# Designing a nanobody against a Blepharisma stoltei glutaredoxin domain-containing protein

Target, the glutaredoxin domain-containing protein: MGAYCCSSQEPTRDDFSIENEVKDSNVVVFSKPGCTDSLRAKTLLYSIDALPKVIEVNKRTYYLKEKLKLETKQESFPYVFIAGKFIGGYEELQNQINKGTIQKMLKDENNKQTQ

Starting nanobody, numbered sequentially along the chain like the target: QVQLQESGGGLVQPGGSLRLSCAASGLISSIYAMGWFRQAPGKEREFVAMIRLRGGRTDYADSVKGRFTISRDNGKNTVYLQMDSLKPEDTAVYYCAAESIFEPPGLGAEYFDSWGQGTQVTVSS

All structures and outcomes here are predictions from assessing computer-modelled interfaces, not measurements.

## 1. What do I28P, Y32G and G55E do together?

In the nanobody's CDR1 loop, I28 grazes target K23, and Y32 rests against target G84 and K85. G55, in CDR2, has no stable contact. The candidate ranks lower than the starting design, which remains the current lead. It has no reliable modelled pose. Losing the tyrosine ring could contribute, but the mutations cannot be judged separately.

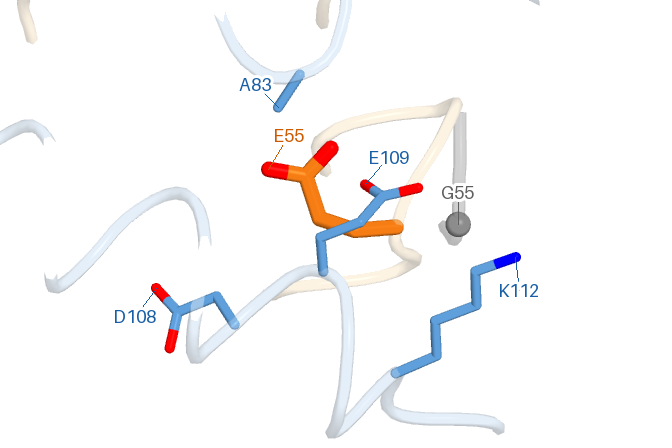
G55E near target A83, D108, E109 and K112, with the old side chain gray, the new one orange and target residues blue. Here and below, any dashes link polar atoms that lie close in one sampled model; a bond that most other predictions lack is treated as absent in the text.

## 2. How does the combination I31P, I101L and P105G fare?

I31 in CDR1 brushes target K23. In CDR3, I101 touches target E19 and V22 and forms a backbone hydrogen bond with F86, while P105 lies against target K85. The predicted effect is negative, so the mutations are dropped. No convincing pose emerges, perhaps because adding one proline and removing another reshapes both loops.

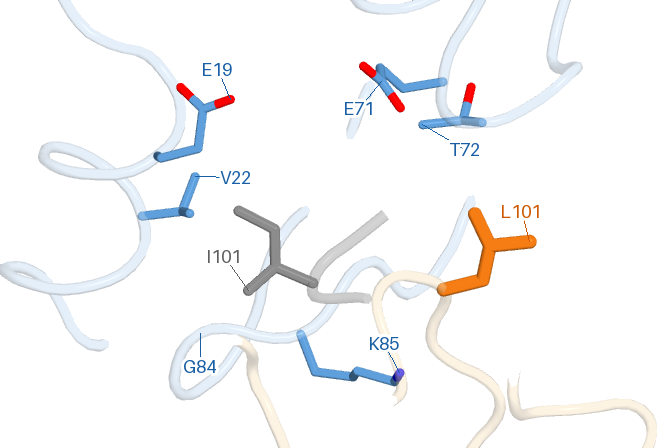
I101L, overlaid on the earlier pose, near target E19, V22, E71, T72, G84 and K85.

## 3. What does P105V do alone?

Valine replaces the CDR3 proline that rests against target K85. This candidate ranks lower and is set aside. The model cannot place it with confidence. Valine branches right beside the backbone and lacks proline's ring, so it may suit this bend of the loop poorly.

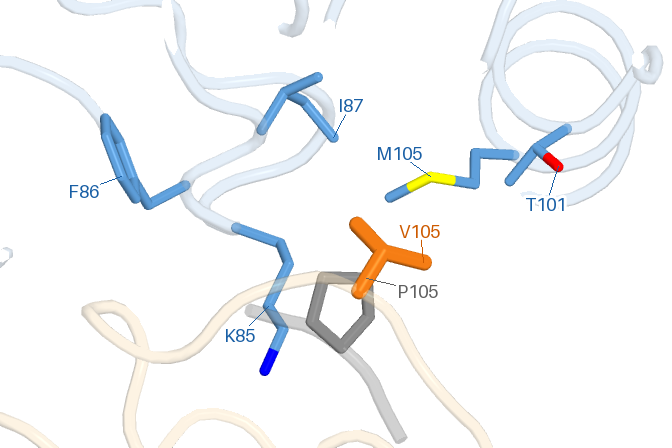
P105V near target K85, F86, I87, T101 and M105.

## 4. What follows from R54Y, E103Y and P105D?

R54 in CDR2 hydrogen-bonds to target N26 and the backbone of V22, K23 and S25, touches A83, and forms a salt bridge with E109. In CDR3, the E103 backbone bonds to target K85, which P105 also touches. The predicted effect is negative, and the current lead stands. The pose becomes uncertain. Tyrosine cannot reproduce arginine's charge or its spread of hydrogen bonds, a plausible cause, though either other mutation could contribute.

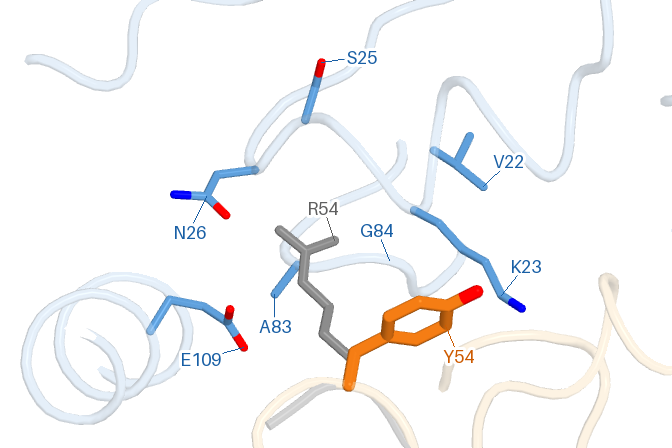
R54Y, overlaid on the earlier pose, near target V22, K23, S25, N26, A83, G84 and E109.

## 5. How do S29G, R57T and E99S affect the design?

S29 in CDR1 touches target E19. R57 in CDR2 forms a salt bridge with target D108 but sits near the like-charged K104, and E99 in CDR3 forms one with target K85. The candidate ranks lower and is not kept. It lacks a dependable pose. Giving up both charge pairs at once may be costly, but no single mutation can be blamed.

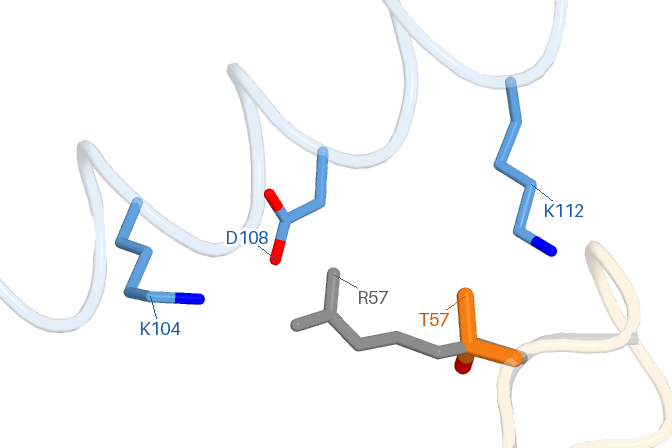
R57T, overlaid on the earlier pose, near target K104, D108 and K112.

## 6. What happens with S100F?

S100 in CDR3 hydrogen-bonds to target K85 through its backbone. With phenylalanine here, the predicted effect is negative and the current lead stays. No trustworthy pose is found. Since the serine side chain has no target contact to lose, the bulky ring may instead disturb the loop's own shape.

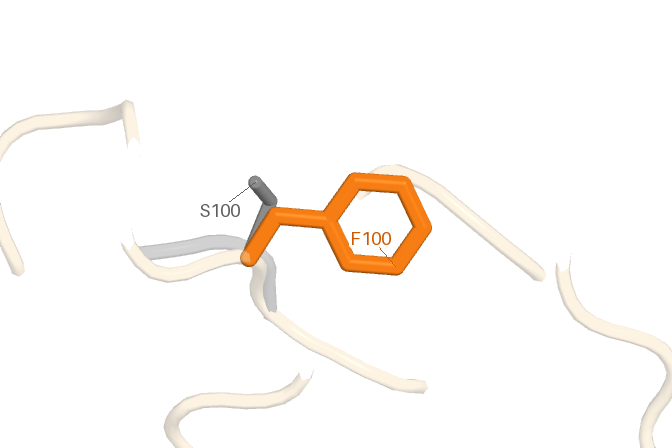
S100F, overlaid on the earlier pose, with no target residue close enough to draw.

## 7. What happens with S100G?

Glycine removes the side chain from the same CDR3 serine, whose backbone bonds to target K85. The candidate ranks about level and is not adopted. The backbone bond survives, although nanobody Y32 loses contact with target G84. The serine hydroxyl appears dispensable.

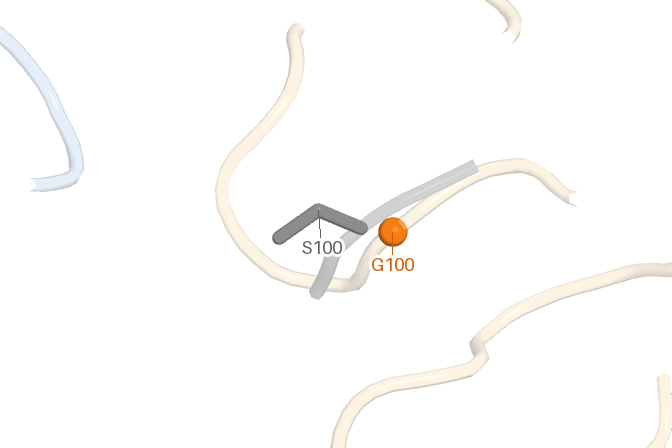
S100G, with no target residue close enough to draw.

## 8. What does F102K do?

F102 in CDR3 nestles among target I18, E19, E71 and T72, all in helices, and F81 on a strand. Lysine ranks lower, so phenylalanine stays. The model finds no settled pose. Although the glutamates might seem to invite a positive charge, a flexible, charged chain probably cannot replace a flat ring against I18 and F81.

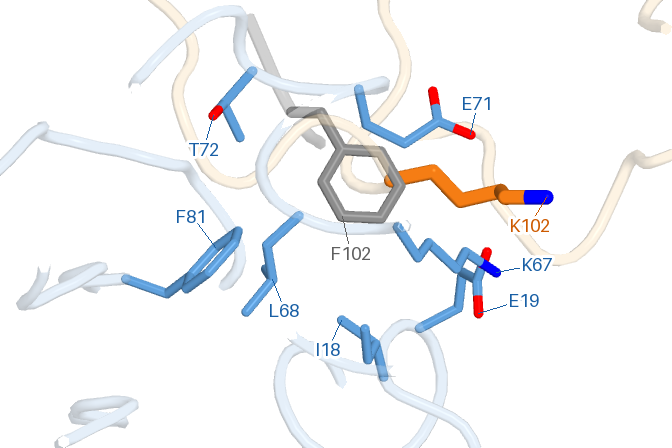
F102K, overlaid on the earlier pose, near target I18, E19, K67, L68, E71, T72 and F81.

## 9. How does G55Y fare?

G55 in CDR2 has no side chain and no lasting target contact. The predicted effect of tyrosine is about neutral, leaving the current lead in place. The new ring lies against target E109. There is evidently room here, but filling it seems to add little.

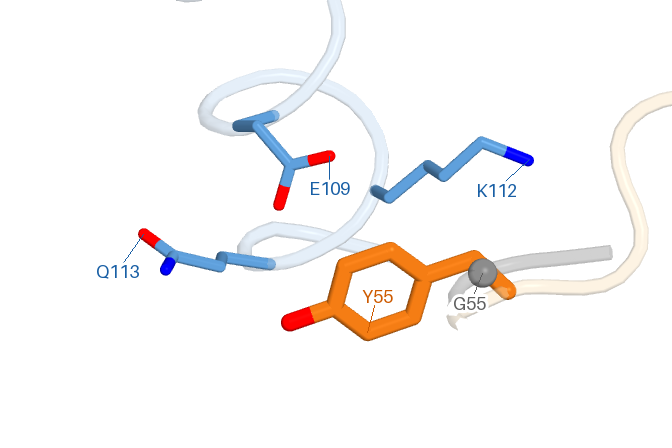
G55Y near target E109, K112 and Q113.

## 10. How does G55N fare?

Asparagine, a small polar residue, replaces the same CDR2 glycine, which makes no consistent contact. This candidate ranks far higher and becomes the current lead. N55 hydrogen-bonds to target E109, touches K112 and forms a backbone-to-backbone bond with Q113. Its short amide probably sits at the right distance to donate a bond to E109, which tyrosine only touches and the glutamate of candidate 1 would tend to repel.

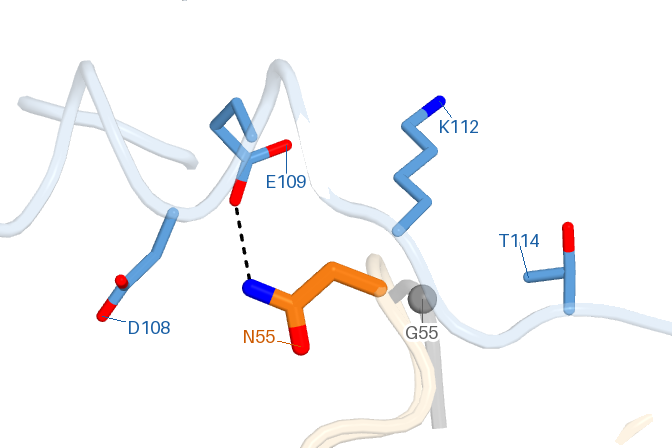
G55N near target D108, E109, K112 and T114.

## 11. What does F102Y change?

This mutation adds a hydroxyl to the CDR3 ring seated among target I18, E19, E71, T72 and F81. The predicted effect is positive, and Y102 joins N55 in the current lead. The ring keeps its neighbors and gains a hydrogen bond to target E19. Unlike lysine, tyrosine preserves the aromatic fit, and the added bond may explain the gain.

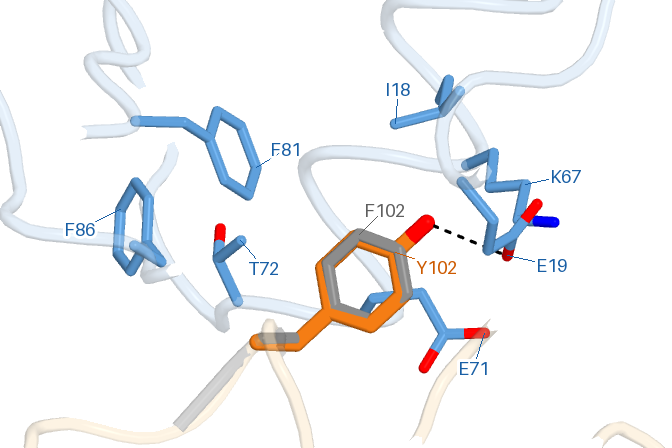
F102Y near target I18, E19, K67, E71, T72, F81 and F86.

## 12. What does E103G change?

E103 in CDR3 reaches target K85 through a backbone hydrogen bond. The glycine candidate ranks higher and is carried forward. G103 makes the same bond, so the contacts do not explain the improvement. Glycine may let the loop bend more comfortably, or shedding a charge near an acidic patch may help.

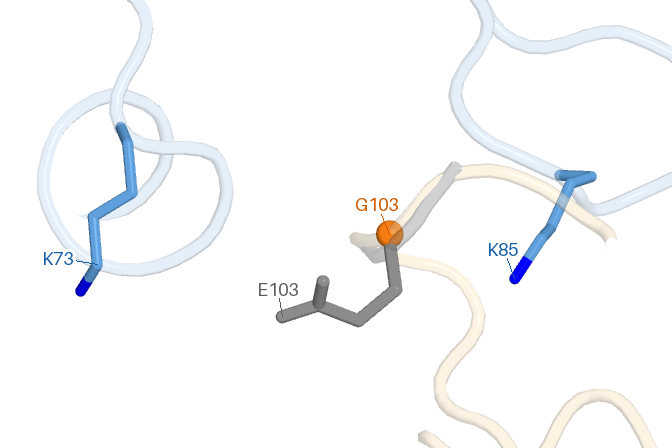
E103G near target K73 and K85.

## 13. What does Y102F do in this setting?

Y102 in CDR3 sits among target I18, E19, E71, T72 and F81 and hydrogen-bonds to E19. Returning to phenylalanine leaves the ranking about unchanged, and the current lead keeps tyrosine. F102 loses the hydrogen bond but retains the other contacts. With G103 present, the ring seems to matter more than its hydroxyl, which tempers the lesson of candidate 11.

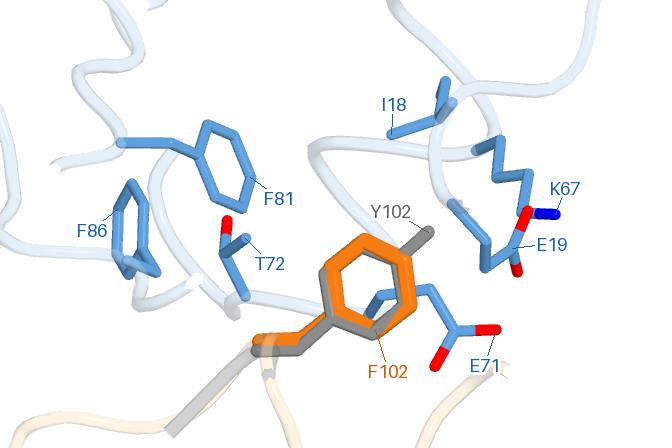
Y102F near target I18, E19, K67, E71, T72, F81 and F86.

## 14. What happens with S100N?

Asparagine replaces the CDR3 serine whose backbone bonds to target K85. The predicted effect is roughly neutral, so serine stays. N100 keeps that bond and adds nothing new. Together with the glycine and phenylalanine results, this suggests that the position contributes its backbone and tolerates small side chains.

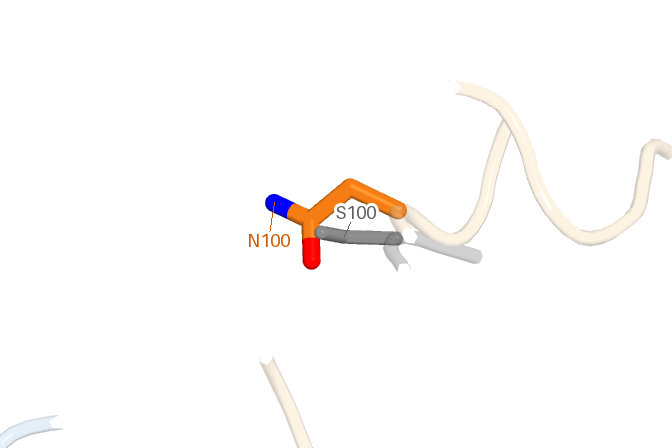
S100N, with no target residue close enough to draw.

## 15. What follows from R57L?

In the current lead, R57 in CDR2 forms a salt bridge with target D108, hydrogen-bonds to its backbone, and touches N111 and Q113. The leucine candidate ranks about the same and is not kept. L57 merely rests against target D108. Arginine's polar contacts apparently bring little net benefit, perhaps because they compete with water.

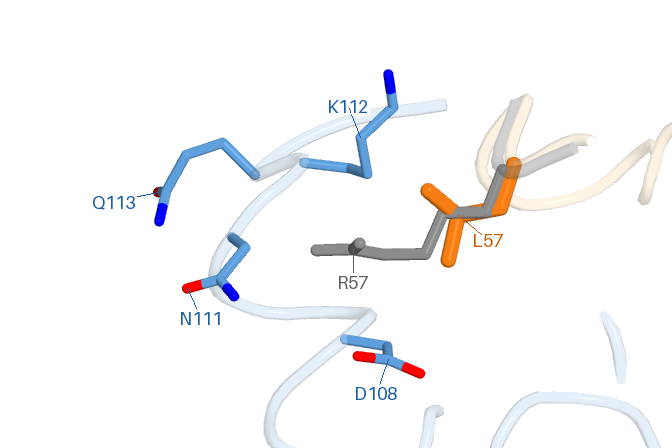
R57L near target D108, N111, K112 and Q113.

## 16. What do R57T, Y102F and P105L do together?

R57 in CDR2 pairs with target D108 and touches N111 and Q113. In CDR3, Y102 fills the site by target I18 and F81 and bonds to E19, while P105 lies against target K85. The candidate ranks higher, and all three mutations enter the current lead.

T57 touches target D108 and K112, F102 keeps the ring contacts without the hydrogen bond, and L105 still meets K85. Nanobody R54 loses a contact with target G84. Y102F alone is about neutral, so the gain probably involves T57, L105 or the combination. Leucine branches farther from the backbone than the valine of candidate 3 and may fit better, though the surrounding sequence also differs.

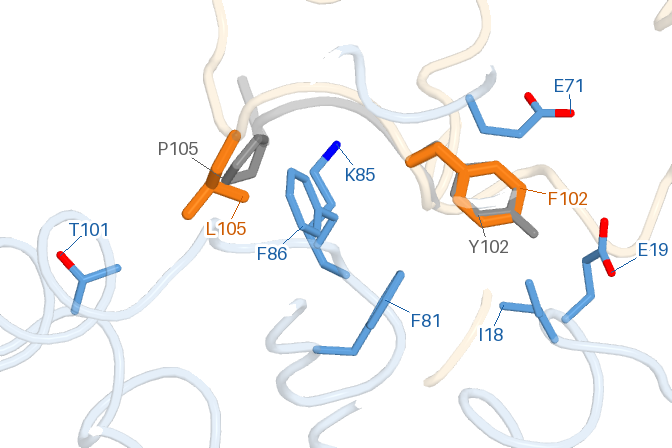
Y102F and P105L near target I18, E19, E71, F81, K85, F86 and T101.

## 17. How do S29T, F102Y and P104L affect the design?

S29 in CDR1 touches target E19. In CDR3, F102 sits among target I18, E19, E71, T72 and F81, and the P104 backbone bonds to target K85. The predicted effect is about neutral, and the current lead is retained. T29 only skims target E19, Y102 regains its bond to E19, and L104 trades the K85 bond for contact with F86. These gains and losses may cancel, or each may be minor.

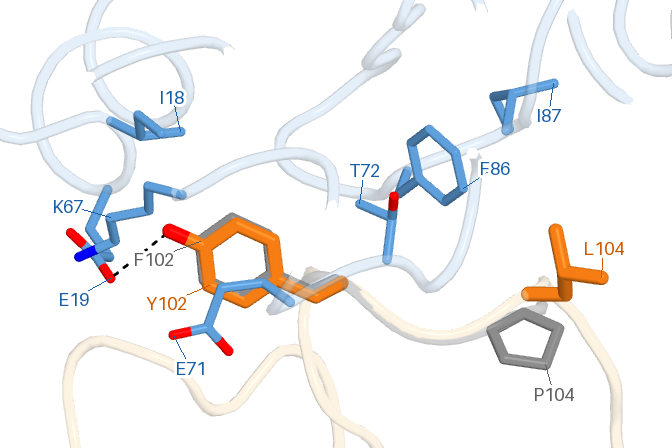
F102Y and P104L near target I18, E19, K67, E71, T72, F86 and I87.

## 18. How does the combination T57Y, S100Q and F102H fare?

T57 in CDR2 touches target D108 and K112. In CDR3, the S100 backbone bonds to target K85, and F102 occupies the site lined by target I18 and F81. This candidate ranks far lower and is discarded. It yields no credible pose. Histidine's smaller, more polar ring may fill the site poorly, but the larger side chains at 57 and 100 could also be responsible.

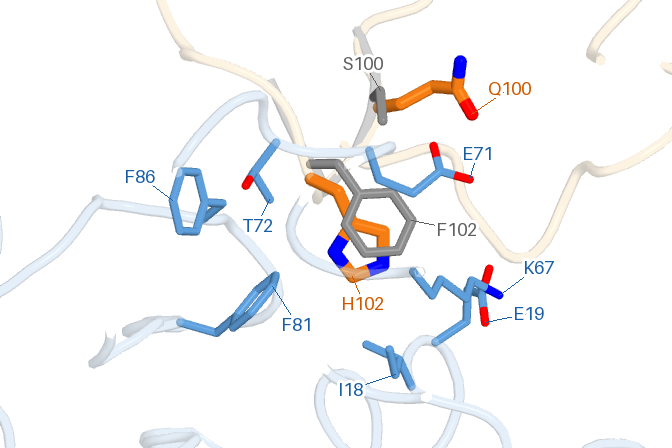
F102H and S100Q, overlaid on the earlier pose, near target I18, E19, K67, E71, T72, F81 and F86.

## The final design and what this target wants

Candidate 16 is the best overall. It carries G55N, R57T, E103G and P105L, ranks far higher than the start, and has a confidently predicted interface.

Final nanobody: QVQLQESGGGLVQPGGSLRLSCAASGLISSIYAMGWFRQAPGKEREFVAMIRLRNGTTDYADSVKGRFTISRDNGKNTVYLQMDSLKPEDTAVYYCAAESIFGPLGLGAEYFDSWGQGTQVTVSS

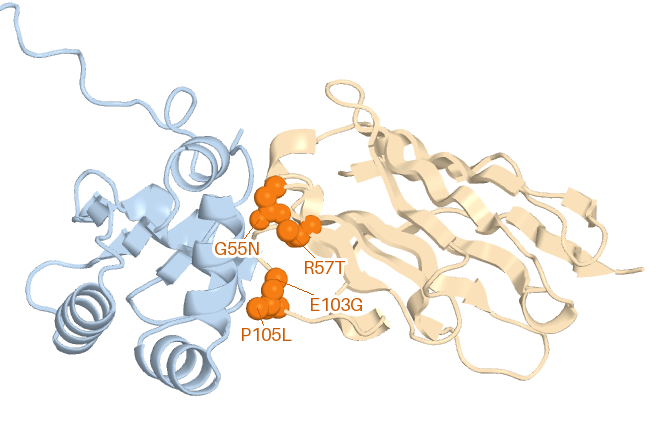
The whole final complex, with the target pale blue, the nanobody pale orange and side chains that differ from the start as orange spheres.

In CDR2, the predictions favor polar partners for target E109. Asparagine at nanobody position 55 gives the clearest single-mutation gain and keeps its bond to E109 in the final model. R54 pairs with the same glutamate and bonds to the target's V22–N26 stretch, although it is never tested alone. Position 57 needs no positive charge, and threonine serves beside target D108 and K112.

In CDR3, the predictions favor phenylalanine or tyrosine at 102, against target I18, E19, E71, T72 and F81. The loop also grips the target's K85–F86 strand: the backbones of nanobody positions 100, 103 and 104 bond to K85, and that of I101 to F86. A small residue suits 100, and glycine suits 103. Nanobody E99 supplies a negative charge for target K85, with Y32 and L105 resting against that lysine.

The predictions argue against lysine at 102, phenylalanine at 100 and, at least in the starting sequence, valine at 105. Other substitutions in the lower-ranking candidates appear only in groups, so they call for caution without being ruled out individually.